Nanobody variants against acetylglutamate kinase

The nanobody covered a largely helical surface of acetylglutamate kinase from Rhodospirillales, together with an adjoining loop and a short stretch of strand. This surface was rich in glutamate and aspartate, with histidines and hydrophobic side chains between them. All structures, and all judgments of whether a replacement helped or hurt binding, were computed rather than measured.

Target sequence: MTDSADRRACHAPTIGDMEEMANEVLKELRETPFSQVVDQLLIRVMDFCDEEIEAEMGLESPYELLGLYSGVSMDKQSLFDMRTQPDMVFLYRRPILDYWCETGEDLRHVVRHVLIHEIGHHLGFSDEDMEAIENS

Starting nanobody: EVQLVESGGGLVQAGGSLRLSCAASGSVGSYELSRWYRQAPGKQRELVASITDFGRTKYVDSVKGRFTISRDNAENTLYLQMNSLKPEDTAVYYCWDLFKGNGYKQYWGQGTQVTVSS

This is the structural model for those sequences.
Amino acid sequence: MTDSADRRACHAPTIGDMEEMANEVLKELRETPFSQVVDQLLIRVMDFCDEEIEAEMGLESPYELLGLYSGVSMDKQSLFDMRTQPDMVFLYRRPILDYWCETGEDLRHVVRHVLIHEIGHHLGFSDEDMEAIENS
Amino acid sequence: EVQLVESGGGLVQAGGSLRLSCAASGSVGSYELSRWYRQAPGKQRELVASITDFGRTKYVDSVKGRFTISRDNAENTLYLQMNSLKPEDTAVYYCWDLFKGNGYKQYWGQGTQVTVSS
Repeated sequence: MTDSADRRACHAPTIGDMEEMANEVLKELRETPFSQVVDQLLIRVMDFCDEEIEAEMGLESPYELLGLYSGVSMDKQSLFDMRTQPDMVFLYRRPILDYWCETGEDLRHVVRHVLIHEIGHHLGFSDEDMEAIENS
Repeated sequence: EVQLVESGGGLVQAGGSLRLSCAASGSVGSYELSRWYRQAPGKQRELVASITDFGRTKYVDSVKGRFTISRDNAENTLYLQMNSLKPEDTAVYYCWDLFKGNGYKQYWGQGTQVTVSS
């Protein structure tokens, strides 16, 4: 009754496709209150979070995590942080595609939502503030 | 410091309803994931329901159609609406929240007793 996963694999966005999409979205976020941080972020797409992250966050399944901001908190930065690596935002391809298929939303909108959510959480934005950014 | 406080537990007859609340106090970051667990006497704690910051919900099979997890982000309060309660739902119910502030941190409530009499 349903199509096999093999027939649909040829049309699924690749890791590279999603990285390209995410970088385009990140550029658009320069026109938002995130402008001060977006140029300092690197995007990395992976199929799933690793097992250490799954355990650390208490996940019941790697499908529960769609993205992750990894970097030094703004309120804990010191003068020596000028030597640190750029902050990273991870996007987890398989959970994102799973959510996309479940909801039927536009994939670009899902990716944008995840990016806004992870960046906003790191910067301490409220859900209301992030919703306003998302709707702009 | 974040603290999770459950309320709304109690004694109820089979077929009845209860609404559990879990209020997060303190200076929180943003919520990522919330869950309700329960632990019956002599049994291990089990997952009952979860809700993500995207609104995606999941339930253990035994409560599907009877329990509803929800969250009011403005009040930082997690809810579990429990309908059509059965004696096997008797347990201590715990909330669990994952917040992002200076990193990700898990928080547990101390639990609220739900007792369903036949």

Numbering is sequential along each chain and follows no antibody scheme. Residues belong to the nanobody unless marked as the target's. Each variant was made from the best design so far, called the reference, and compared with it.

E32R, in CDR1, was predicted to favor complex formation. E32 had hydrogen-bonded to target H121 but sat close to the like charge of target E118. R32 formed a salt bridge with that glutamate and a hydrogen bond to the backbone of target G67. Arginine probably suited the site in both shape and charge, outweighing the contacts lost between K100 and target H121 and between Q106 and the backbone of target E56. This variant became the reference.

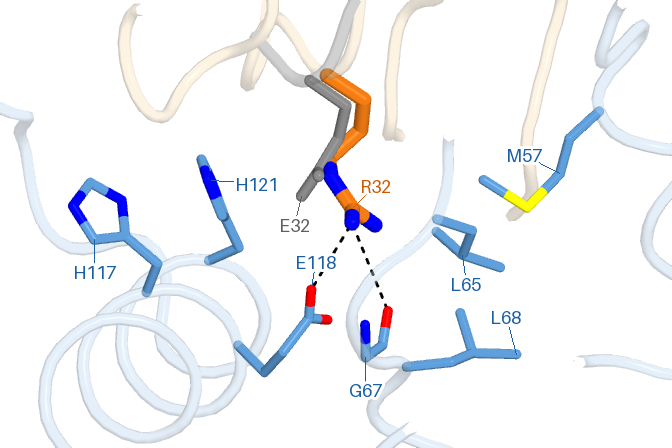
E32R near target G67, E118 and H121, with the old side chain in gray, the new one in orange and target residues in blue. Dashes in these pictures mark polar contacts in a single prediction; the text counts only contacts that most of the models share.

For the S30H variant, also in CDR1, the modelled interface bound about as well as the reference. S30 had only grazed target H121, whereas histidine lay against target H121 and G124 and hydrogen-bonded to the backbone of target F125. The added contacts brought no clear advantage, and serine stayed.

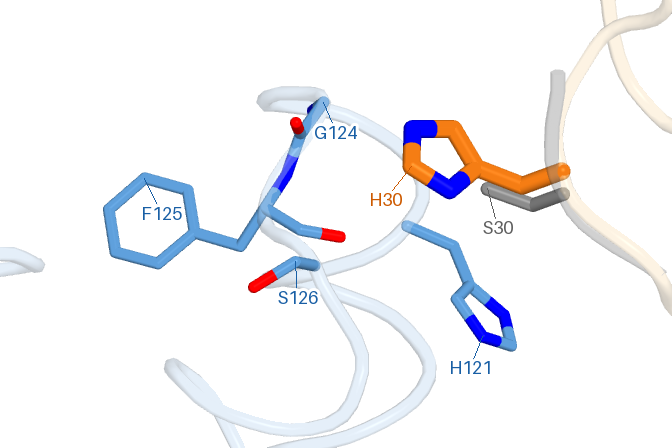
S30H beside target H121, G124 and F125.

The R32S variant was expected to bind more weakly than the reference. Serine just brushed target L65 and lost the bonds to target G67 and E118. K100 picked up a salt bridge to target E118 and L33 settled against target E64, but these apparently did not make up for the arginine.

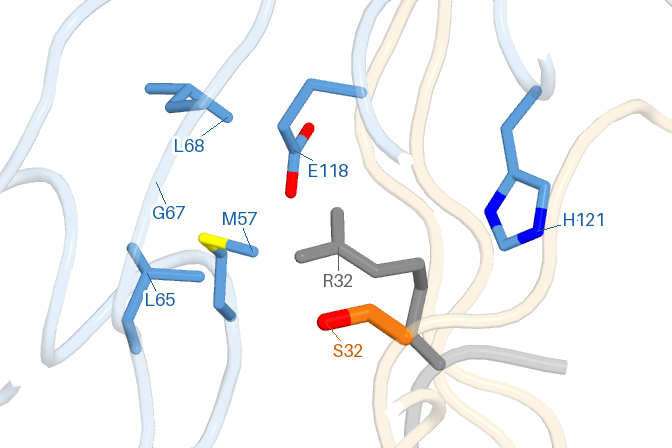
R32S with target L65, G67 and E118.

The prediction for F54T, in CDR2, placed it far below the reference. F54 had rested against H113, V114 and H117 on a target helix. The threonine variant could not be positioned reliably on the target, so its contacts were unknown. A small polar side chain presumably could not cover the patch as the ring had.

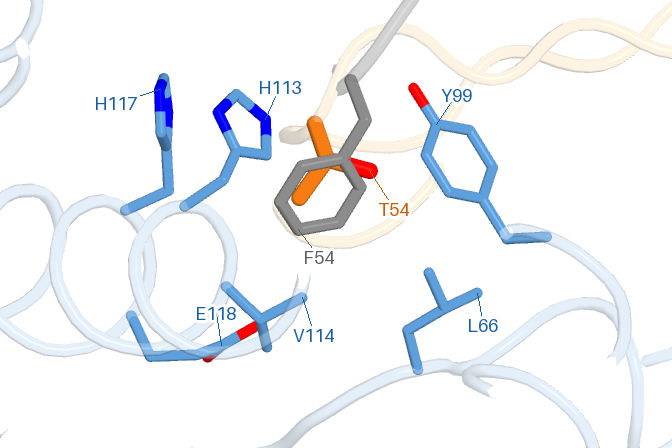
F54T with target H113, V114 and H117.

Relative to the reference, Y31E in CDR1 made the predicted interaction weaker. Y31 had made only glancing contact with target H121, and glutamate found no consistent partner. R32 also lost its hydrogen bond to target G67. Extra negative charge near an acidic surface may have unsettled the loop.

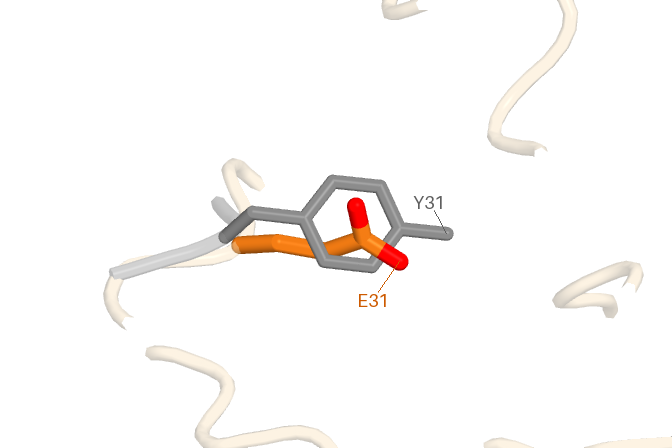
Y31E, with no target residue near enough to be drawn.

For the D53F variant, in CDR2, the computed affinity declined. A hydrogen bond from aspartate to target H121 gave way to ring contacts with target H117 and H121. This suggested that a small polar group suited the position better than hydrophobic bulk.

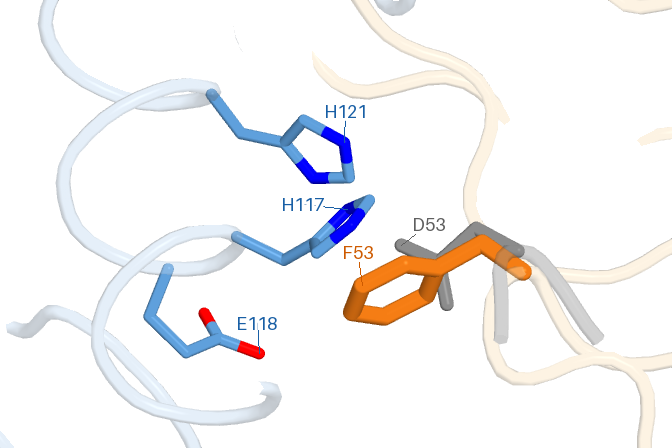
D53F next to target H117 and H121.

R56S, in CDR2, was predicted to strongly disfavor complex formation. R56 had formed salt bridges with target D98 and E102 while leaning on target Y99. No dependable binding arrangement emerged with serine, which probably lacked both the length and the charge to engage this acidic helix.

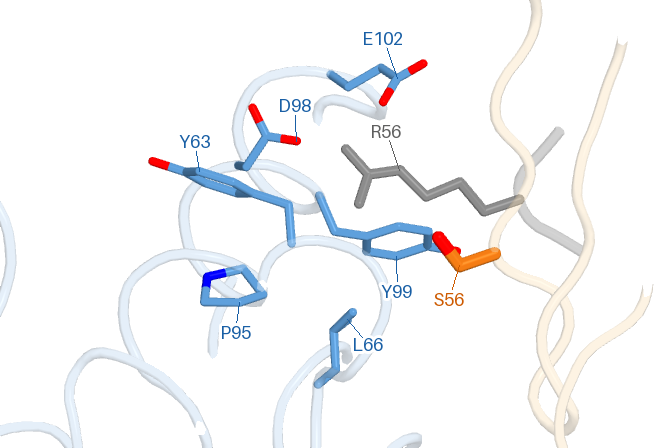
R56S with target D98, Y99 and E102.

For the Q106D variant, in CDR3, the modelled interface bound far worse. Q106 had lain against target M57, and the aspartate variant's placement was too uncertain to assign contacts. A shorter, negatively charged side chain may have been repelled by nearby target E56.

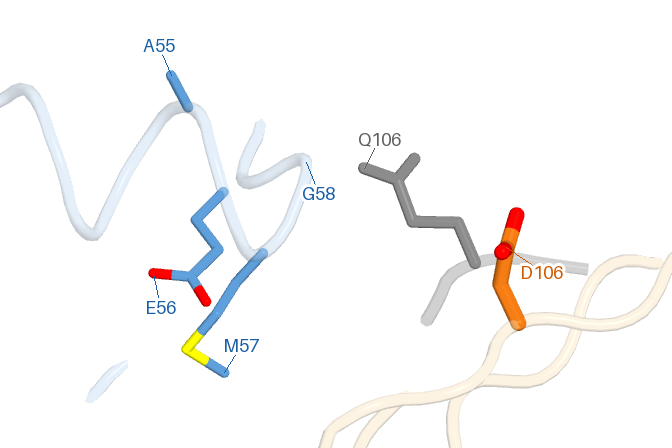
Q106D beside target E56, M57 and G58.

The R32M variant was expected to show weaker binding than the reference. Methionine made hydrophobic contact with target M57 but gave up the bonds to target G67 and E118. New hydrogen bonds to the target backbone, from K100 to target Y69 and from Q106 to target E56, did not compensate. Length without arginine's polar end seemed insufficient.

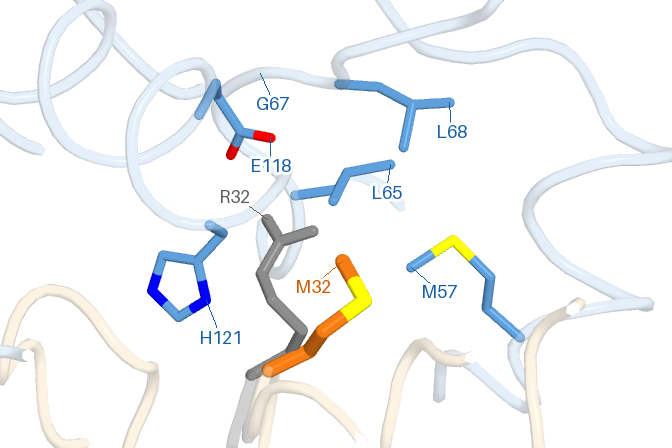
R32M with target M57, G67 and E118.

Modelling placed L33A, in CDR1, below the reference. Leucine had lightly touched target L59 and E64, and alanine kept no stable contact. Q106 regained its hydrogen bond to target E56, but R32 lost its own to target G67, and N73 no longer rested on target D127. The leucine may have helped hold its neighbor R32 in position.

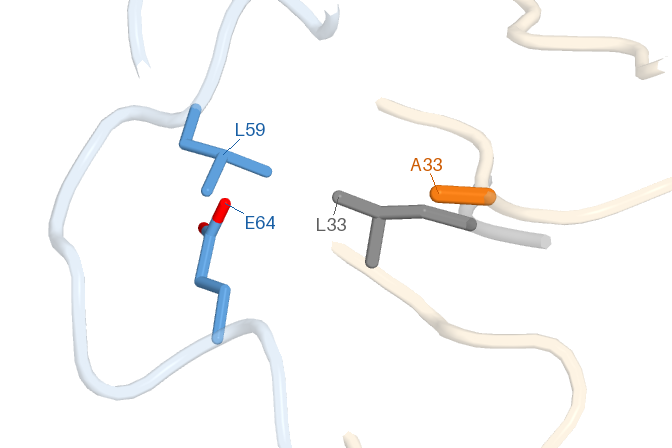
L33A near target L59 and E64.

Compared with the reference, K100Y in CDR3 made the predicted interaction stronger. Lysine had held no lasting contact, whereas tyrosine hydrogen-bonded to target E118 and lay against target H121. R32 also gained packing with target M57 and L65, and L33 with target E64, although N73 lost its packing with target D127. A rigid ring tipped with a hydroxyl probably fitted here better than a flexible chain. This variant, carrying R32 and Y100, became the reference.

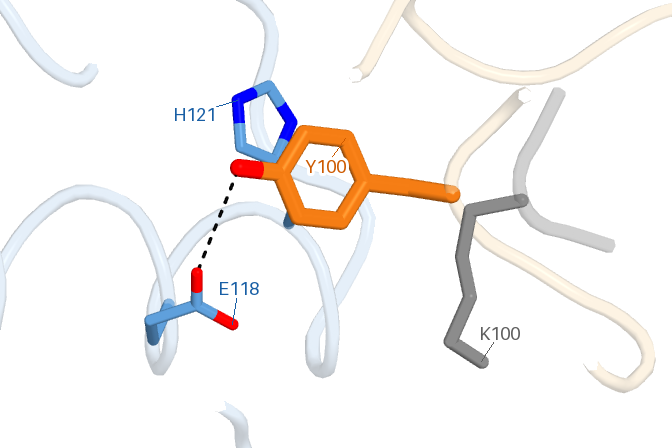
K100Y beside target E118 and H121.

For the R56L variant, the computed affinity fell sharply. The replacement removed the side chain that bridged target D98 and E102, and no trustworthy model of the complex resulted. Together with the serine result, this suggested that the site needed a long, positive side chain, for which hydrophobic bulk was no substitute.

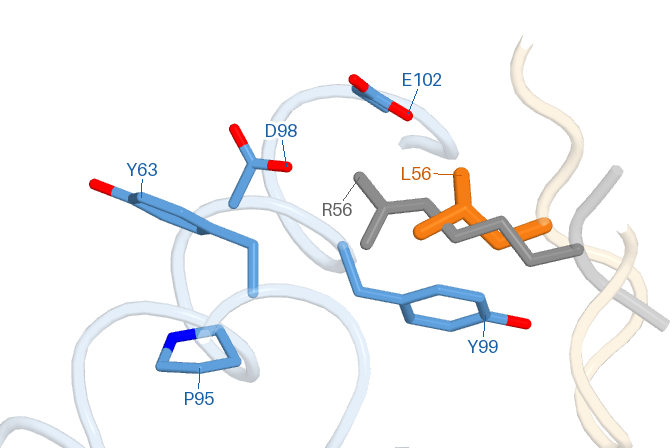
R56L with target D98, Y99 and E102.

S50L, in CDR2, was predicted to disfavor complex formation. Serine and leucine both only skimmed target E64, and F54 gained a contact with target V110. The contacts did not explain the decline.

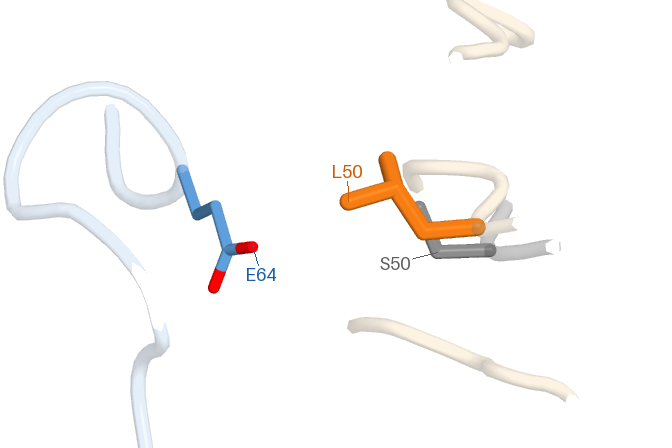
S50L near target E64.

For the F54Y variant, the modelled interface bound worse. Tyrosine kept the ring contacts with target L66, Y99, H113 and V114, added target H117, and hydrogen-bonded to target E118 and, through its backbone, to target Y99. D53 also engaged target H117. In CDR3, however, W96 came away from target G58, and Y104 from target I53 and E56. Accommodating the hydroxyl may have shifted the nanobody at the expense of that loop.

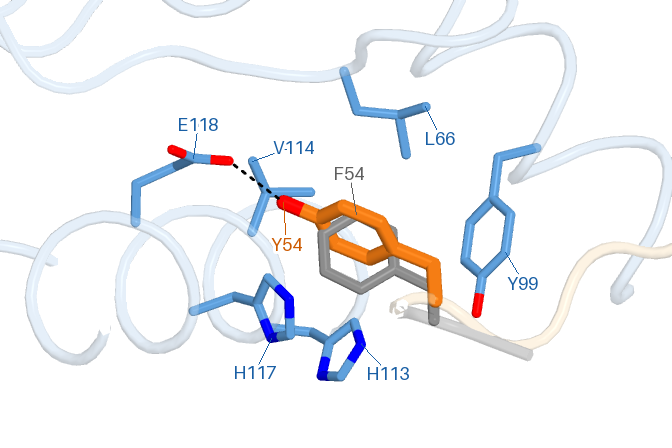
F54Y among target L66, Y99, H113, V114, H117 and E118.

The Y100G variant was expected to bind less tightly than the reference. Glycine kept neither the hydrogen bond to target E118 nor the contact with target H121, and Y104 lost its hold on target I53 and E56. The missing ring, perhaps along with a more flexible CDR3, likely accounted for this.

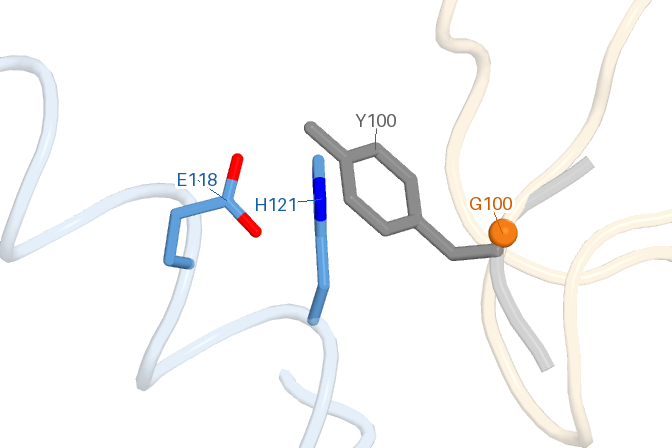
Y100G with target E118 and H121.

The prediction for Y100L put it below the reference. Leucine did not consistently engage tyrosine's partners, target E118 and H121, or any other target residue, and R32 stopped resting on target M57 and L65. Hydrophobicity alone apparently could not replace the ring and hydroxyl, though no variant separated those two features.

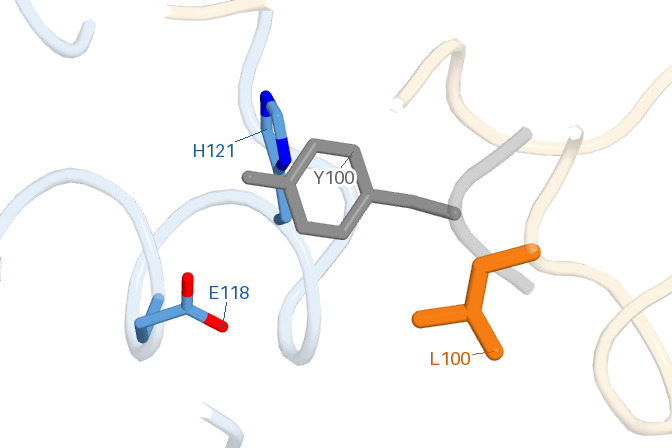
Y100L with target E118 and H121.

Relative to the reference, R32K made the predicted interaction much weaker. Lysine preserved the salt bridge to target E118 and the hydrogen bond to target G67 but lost the packing with target M57 and L65. R35 also lost its salt bridge to target E60, and Y104 its contacts with target I53 and E56. Arginine's broad, flat guanidinium group probably offered a fit that charge alone could not, although the contacts did not fully explain the size of the drop.

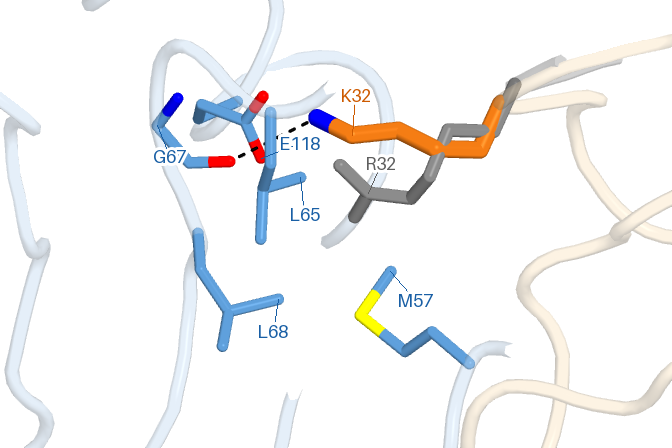
R32K among target M57, L65, G67 and E118.

The best design overall carried E32R and K100Y. It was predicted to bind far better than the starting nanobody, with moderate confidence in the modelled interface.

Final nanobody: EVQLVESGGGLVQAGGSLRLSCAASGSVGSYRLSRWYRQAPGKQRELVASITDFGRTKYVDSVKGRFTISRDNAENTLYLQMNSLKPEDTAVYYCWDLFYGNGYKQYWGQGTQVTVSS

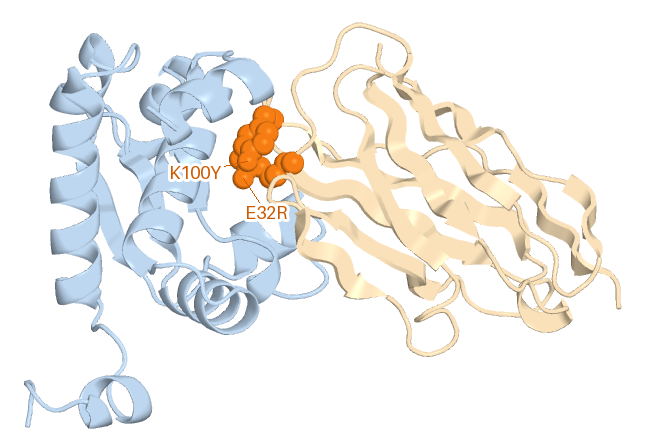
The final complex, with the target in pale blue, the nanobody in pale orange and the side chains introduced by E32R and K100Y as orange spheres.

Against this target, the predictions favored side chains that paired polar bonds with close packing. Position 32 called for arginine, reaching target E118 and G67 while lying against target M57 and L65. Position 100 called for tyrosine at target E118 and H121, and position 56 for arginine at target D98 and E102. At position 54, the plain ring of phenylalanine best suited the patch around target V114. R35 at target E60 and E64, and L98 and Y104 at target M57, also contributed contacts but were never varied.

The predictions disfavored acidic residues at positions 31, 32 and 106, hydrophobic bulk at 50 and 53, and trimming L33 to alanine. They also argued against the conservative replacements R32K and F54Y, which kept or added local bonds while contacts were lost elsewhere in the interface.